# Reviewing a nanobody against ribosomal protein uL29

An exposed glutamate, lying beside a leucine on a largely helical surface, marks this site on bacterial large ribosomal subunit protein uL29. Together they offer a nanobody both charge and hydrophobic contact.

Target sequence: MKKEEIKELSIQELTAQIEAAEKAYRELKVAHAISPVDNPAKITKDRREIARLKTVLRQKEIAAAKEAASEVK

Starting nanobody: EVQLVESGGGLVQPGGSLRLSCAASGFSIRYFIMAWFRQAPGKEREGVSGIIVLIDVPYYADSVKGRFTISSDNAKNTVYLQMNSLRPEDTAVYYCARILSGDPSALNPDDANYWGKGTLVTVSS

Co-folded model of the target and the binder:
Amino acid sequence: MKKEEIKELSIQELTAQIEAAEKAYRELKVAHAISPVDNPAKITKDRREIARLKTVLRQKEIAAAKEAASEVK
Amino acid sequence: EVQLVESGGGLVQPGGSLRLSCAASGFSIRYFIMAWFRQAPGKEREGVSGIIVLIDVPYYADSVKGRFTISSDNAKNTVYLQMNSLRPEDTAVYYCARILSGDPSALNPDDANYWGKGTLVTVSS
């Protein structure tokens, strides 16, 4: 994973990607519960990948909030 | 800079197969929704297939389900479209796109912010 590539993503782009991935992940979990013939390790890997992306988004949101707070004062 | 370069188009007989490639540069496909669109002469650009690369989740238009398979290779930063059982109505210029926002299952071209130049696929006997 290249941290530099993640830093180039905007908050808007990250939010959109995370929303789409979470929706798809919920569908995958439902399908797996009904018919667990799929790769169960994928469920765990996908959750971890989404969590990594959420961490980057939170870091960017915190940085943006600090900049906005500095400008108001 | 963001670039998408499609390749693999050509002339093929009905029932045949082709594999399209979309080589991306300037960004990592892993963190994006990537998609294929096509435009036949005299028609509007329409969605063919999309993929949430991070979690390897594919989407397909009803007209291509069961015949086309989208995939990705993060090491090569490339998205593929395997097209099987090709029909004359599949004839079109195929474009690779990066999706900015929106529901990937909708396959809406207005959701894309970067486009390749396209590769021509002709299905004719």

Every structure and binding change here comes from computation, and none from experiment. Numbering is sequential along each chain, not by an antibody scheme.

The glutamate is target E13, initially paired with binder R98, and the leucine is target L9. Replacements are always in the binder, and each round is compared with the parent sequence, the best design so far.

## Round 1

With R30S, Y31G and F32R in CDR1, the binder's predicted hold on the target tightens. R30 paired with target E49 but sat near the like charge of target R52; serine instead hydrogen-bonds to target E5. Glycine gives up tyrosine's packing on target I6 and L9. R32 keeps phenylalanine's contact with target L9 and forms a salt bridge with E13. Better charge matching may explain the gain, and all three replacements carry forward.

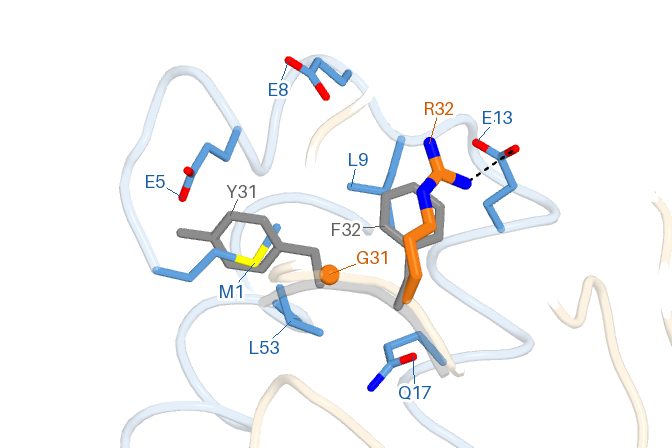
Y31G and F32R near target M1, L9, E13 and Q17, with old side chains gray, new ones orange and target residues blue. The close-ups each come from a single predicted structure, whose polar contacts are dashed; the text follows the consensus of the predictions, so the two can differ.

## Round 2

For R32Y, L54F and I99L, predicted binding moves upward. Tyrosine trades the salt bridge for packing and a hydrogen bond on target E13, still touching L9. In CDR2, F54 keeps leucine's contacts with target M1, E49 and L53 and adds A21 and I50, suggesting that a ring fills this mostly hydrophobic patch better. Position 99 in CDR3 has no lasting contact either way. This variant becomes the parent sequence.

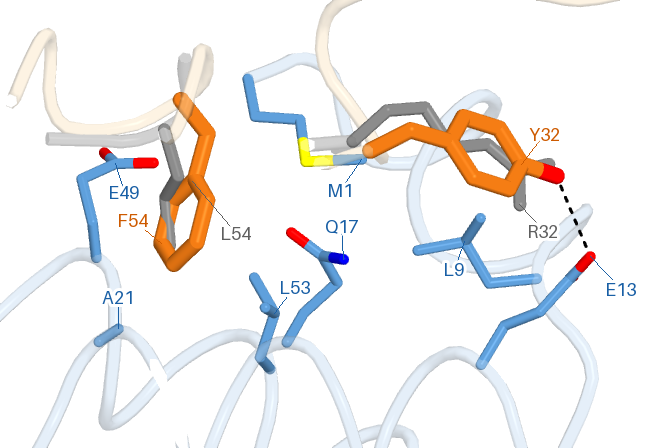
L54F and R32Y with target M1, L9, E13, A21, E49 and L53.

## Round 3

Modelled engagement of the target intensifies with S30N and G102P. Asparagine keeps the hydrogen bond to target E5 and adds packing. In CDR3, where glycine only grazed target A20, proline rests on E19 and makes a backbone hydrogen bond with A20, perhaps by stiffening the loop. Binder G31 also gains a backbone hydrogen bond to target Q17, and binder L100 settles on target Q12 and E13. Both replacements carry forward.

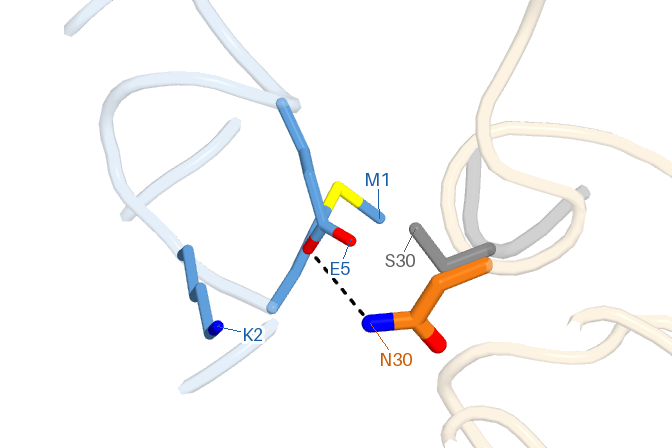
S30N beside target M1, K2 and E5.

## Round 4

As a result of G31Y, V53R and Y59R, predicted affinity decreases sharply. No reliable pose emerges, so contacts cannot explain the loss. Tyrosine adds bulk where G31's backbone met target Q17, while the arginines add charge at CDR2 positions that had little or no contact. The parent sequence stays.

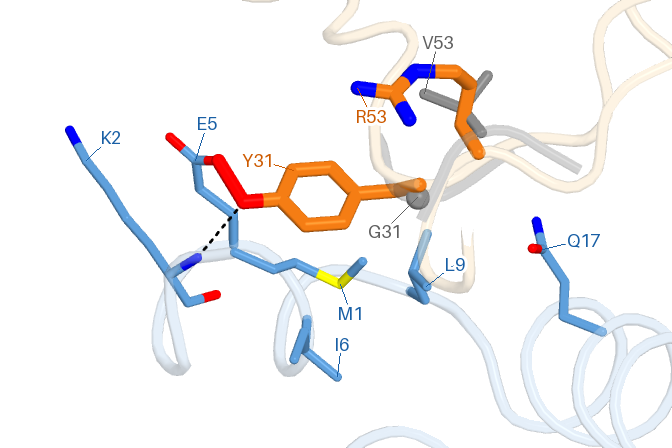
G31Y and V53R, with target M1, E5, I6, L9 and Q17.

## Round 5

Owing to Y32F, L100M and S101G, the modelled complex weakens. Phenylalanine still lies on target L9 and E13 but lacks the hydroxyl for the hydrogen bond. Methionine only skims target Q12 and A16, losing leucine's packing, and position 101 stays marginal. Binder D103 and P104 lose their packing on target K23 and A20, suggesting a looser CDR3.

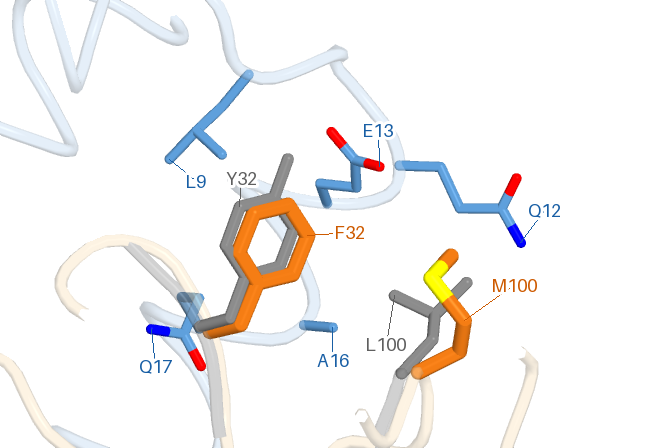
Y32F and L100M near target L9, Q12, E13 and A16.

## Round 6

Predicted binding for G31Y, Y32F and L100M is far lower than for the parent sequence. The variant has no dependable pose. It shares Y32F and L100M with the milder loss of round 5, which casts suspicion on the ring at position 31.

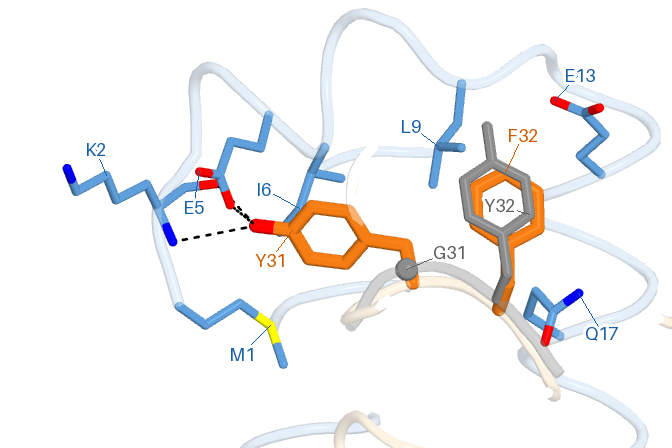
G31Y and Y32F, with target E5, I6, L9, E13 and Q17.

## Round 7

With Y32F, I52L and L100M, the predicted hold loosens greatly. F32 again lacks the hydrogen bond to target E13, and M100 keeps E13 but loses Q12. In CDR2, L52 touches target A21 as well as A20, so its contacts give no clear reason for so large a drop.

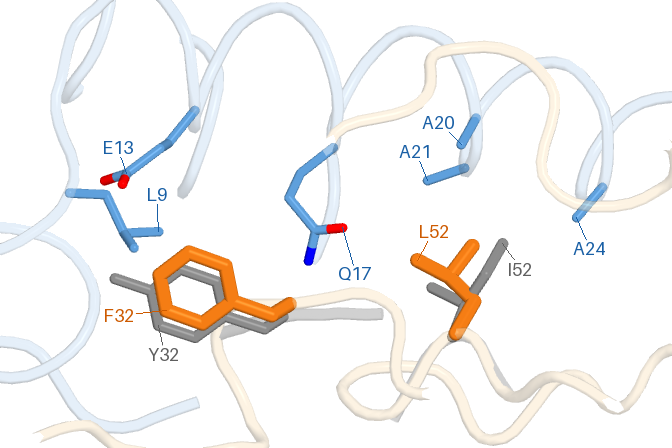
Y32F and I52L near target L9, E13, A20 and A21.

## Round 8

For S28A, F54I and L100F, predicted binding heads steeply downward. No convincing pose remains. Alanine cannot reproduce serine's hydrogen bond to target E5, isoleucine removes the ring that reached target M1, Q17, A21, E49 and L53, and F100 adds bulk by target Q12 and E13. Any of these could contribute.

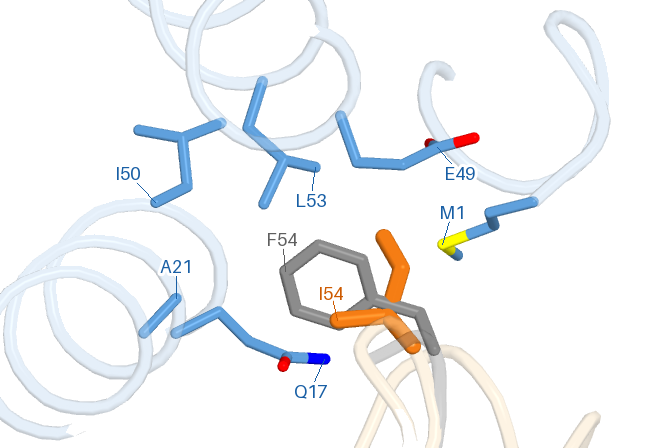
F54I, with target M1, Q17, A21, E49 and L53.

## Round 9

Modelled engagement wanes drastically with I52V, F54I and S105Y. The pose is again uncertain. Both CDR2 replacements shrink side chains that packed against the target, while tyrosine enlarges a CDR3 residue that only brushed target K23. F54I recurs from round 8, though never alone.

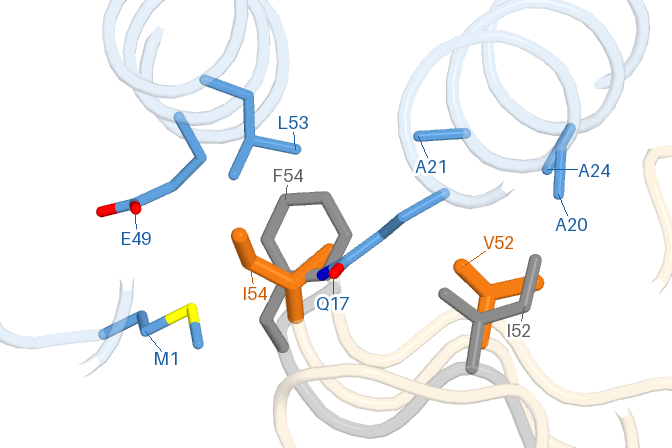
F54I and I52V, with target M1, A20, A21 and L53.

## Round 10

As a result of S28D and I33L, expected affinity falls steeply. There is no trustworthy pose to inspect. Aspartate puts a negative charge where serine bonded to target E5, so repulsion is plausible. I33 hardly touched target Q17 and A20, but may help shape CDR1.

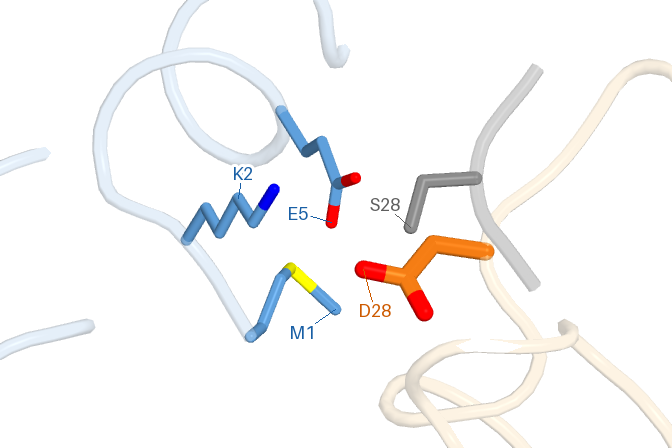
S28D, with target M1, K2 and E5.

## Round 11

Owing to Y32F and L100M, the predicted complex weakens. Both residues keep their packing, leaving the lost hydrogen bond to target E13 as the likeliest cause. This pair also gives a baseline: adding G31Y in round 6, or I52L in round 7, turns a plain loss into a large one.

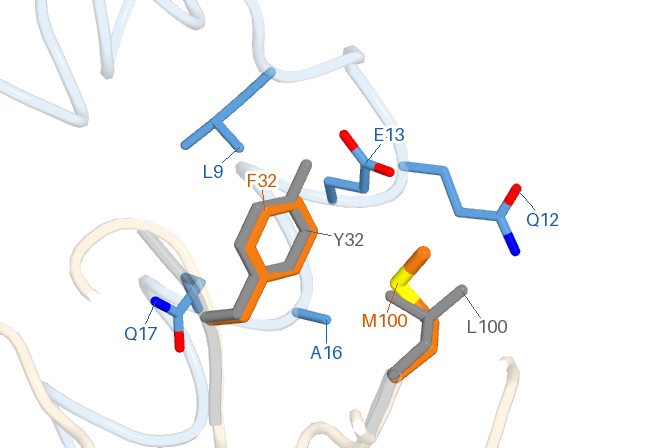
Y32F and L100M beside target L9, Q12 and E13.

## Round 12

Computed binding for G31Y, L99I and S101G lies far below that of the parent sequence. Y31 packs on target E5, I6, L9 and L53, but the backbone bond to Q17 disappears, as do the hydrogen bonds from binder S28 and N30 to target E5. The ring appears to displace CDR1. The CDR3 replacements make only glancing contacts.

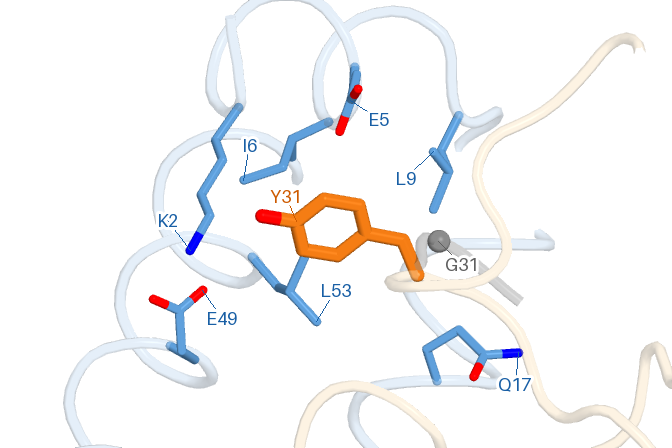
G31Y among target E5, I6, L9, Q17 and L53.

## Round 13

With Y59R and L100M, the modelled hold loosens severely. R59 gains a salt bridge with target E27, where tyrosine merely grazed A24, and methionine keeps leucine's contacts with target Q12 and E13. These contacts leave the loss unexplained.

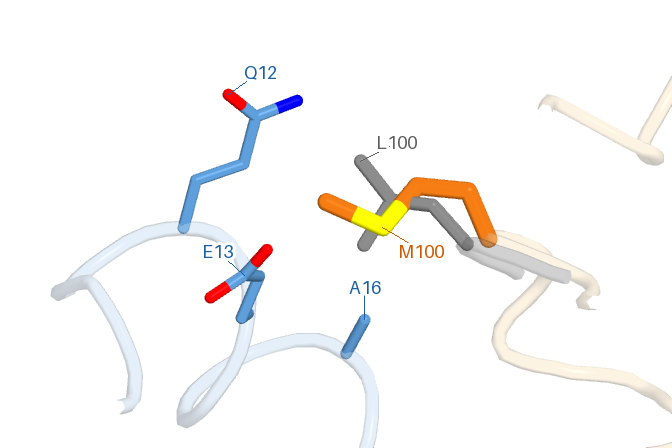
L100M beside target Q12, E13 and A16.

## Round 14

For F54Y, L100I and S101G, predicted binding moves sharply downward. Y54 hydrogen-bonds to target Q17 but leaves A21 and E49. I100 loses target Q12, and position 101 remains peripheral. Binder Y32 and R98 both release target E13, a cost that probably outweighs the new bonds.

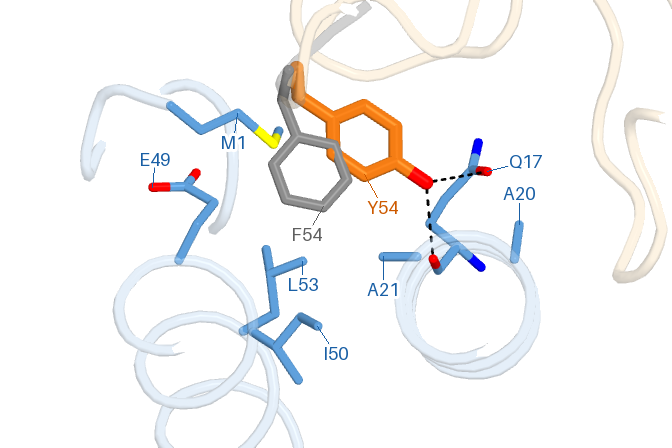
F54Y among target M1, Q17, A21, E49 and L53.

## Round 15

Predicted engagement wanes greatly with G31Y and Y32F. As in round 12, Y31 gains packing but gives up the backbone bond to target Q17. F32 retains only target L9, and binder N30 loses its hydrogen bond to target E5. The added packing seems a poor trade for these polar contacts.

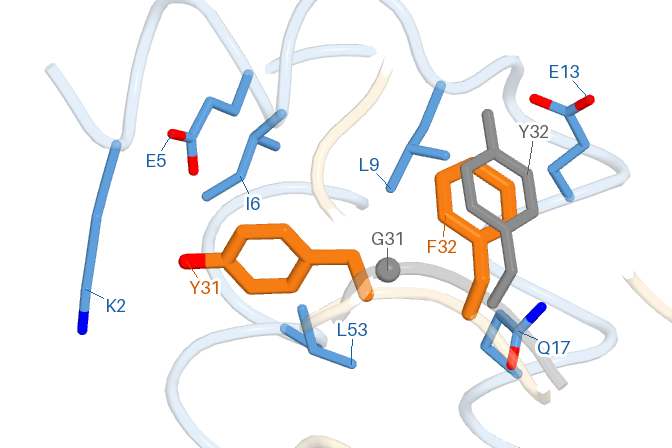
G31Y and Y32F near target E5, I6, L9, E13 and Q17.

## Round 16

As a result of S28G, Y32R and F54M, predicted affinity decreases. Glycine lets go of target E5, and arginine returns to a salt bridge with target E13. Methionine keeps target M1, E49 and L53 but misses Q17 and A21, and binder G31 loses its bond to target Q17. Retained contacts may be what limits the damage.

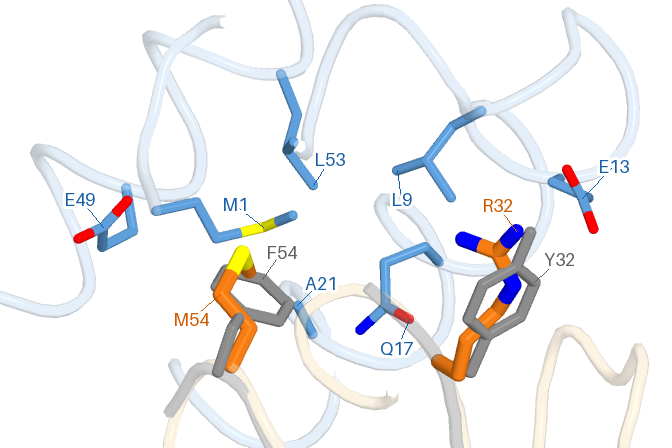
F54M and Y32R near target M1, L9, E13, E49 and L53.

## Round 17

Owing to Y32D, I55P and S101P, the modelled complex weakens drastically. No credible pose is found. Aspartate would likely repel target E13. Proline at 55 could disturb isoleucine's packing on target A21 and D46 and its backbone bond to K42, while proline at 101 may distort CDR3.

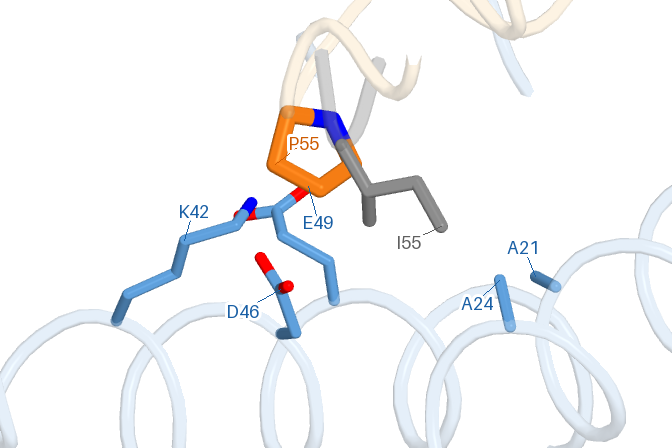
I55P near target A21, K42 and D46, with the variant laid onto the earlier design's pose.

## What the target wants

The best design comes from round 3 and carries R30N, Y31G, F32Y, L54F, I99L and G102P. It is predicted to bind far better than the start, with moderate confidence in the interface.

Final sequence: EVQLVESGGGLVQPGGSLRLSCAASGFSINGYIMAWFRQAPGKEREGVSGIIVFIDVPYYADSVKGRFTISSDNAKNTVYLQMNSLRPEDTAVYYCARLLSPDPSALNPDDANYWGKGTLVTVSS

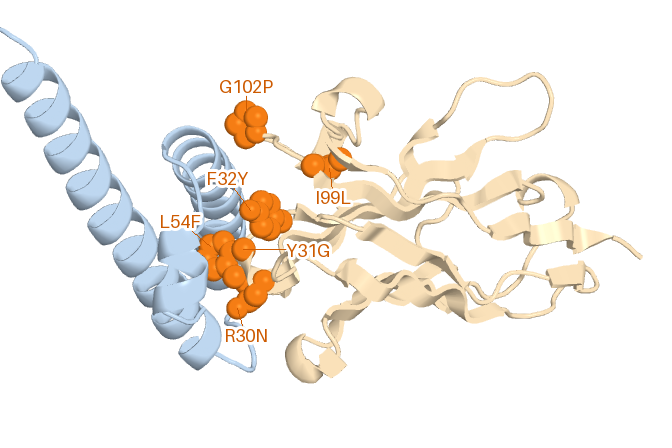
The final complex, with the target pale blue, the binder pale orange and side chains that differ from the start as orange spheres.

In CDR1, the predictions favor small, neutral hydrogen-bond donors at 28 and 30 for target E5, and glycine at 31, whose backbone meets target Q17. Tyrosine at 32 both covers target L9 and bonds to E13.

In CDR2, they favor isoleucines at 52 and 55 against target A20 and A21, and phenylalanine at 54 between target M1, A21 and L53. In CDR3, the preferred design pairs R98 and D103 with target E13 and K23, sets leucine at 100 against target Q12 and E13, and places proline at 102 by target E19 and A20.

The clearest replacements to avoid are G31Y and I52L. Acids facing target E5 or E13, arginine at 59 and departures from F54 also fare poorly in the predictions, though only in combination with other changes.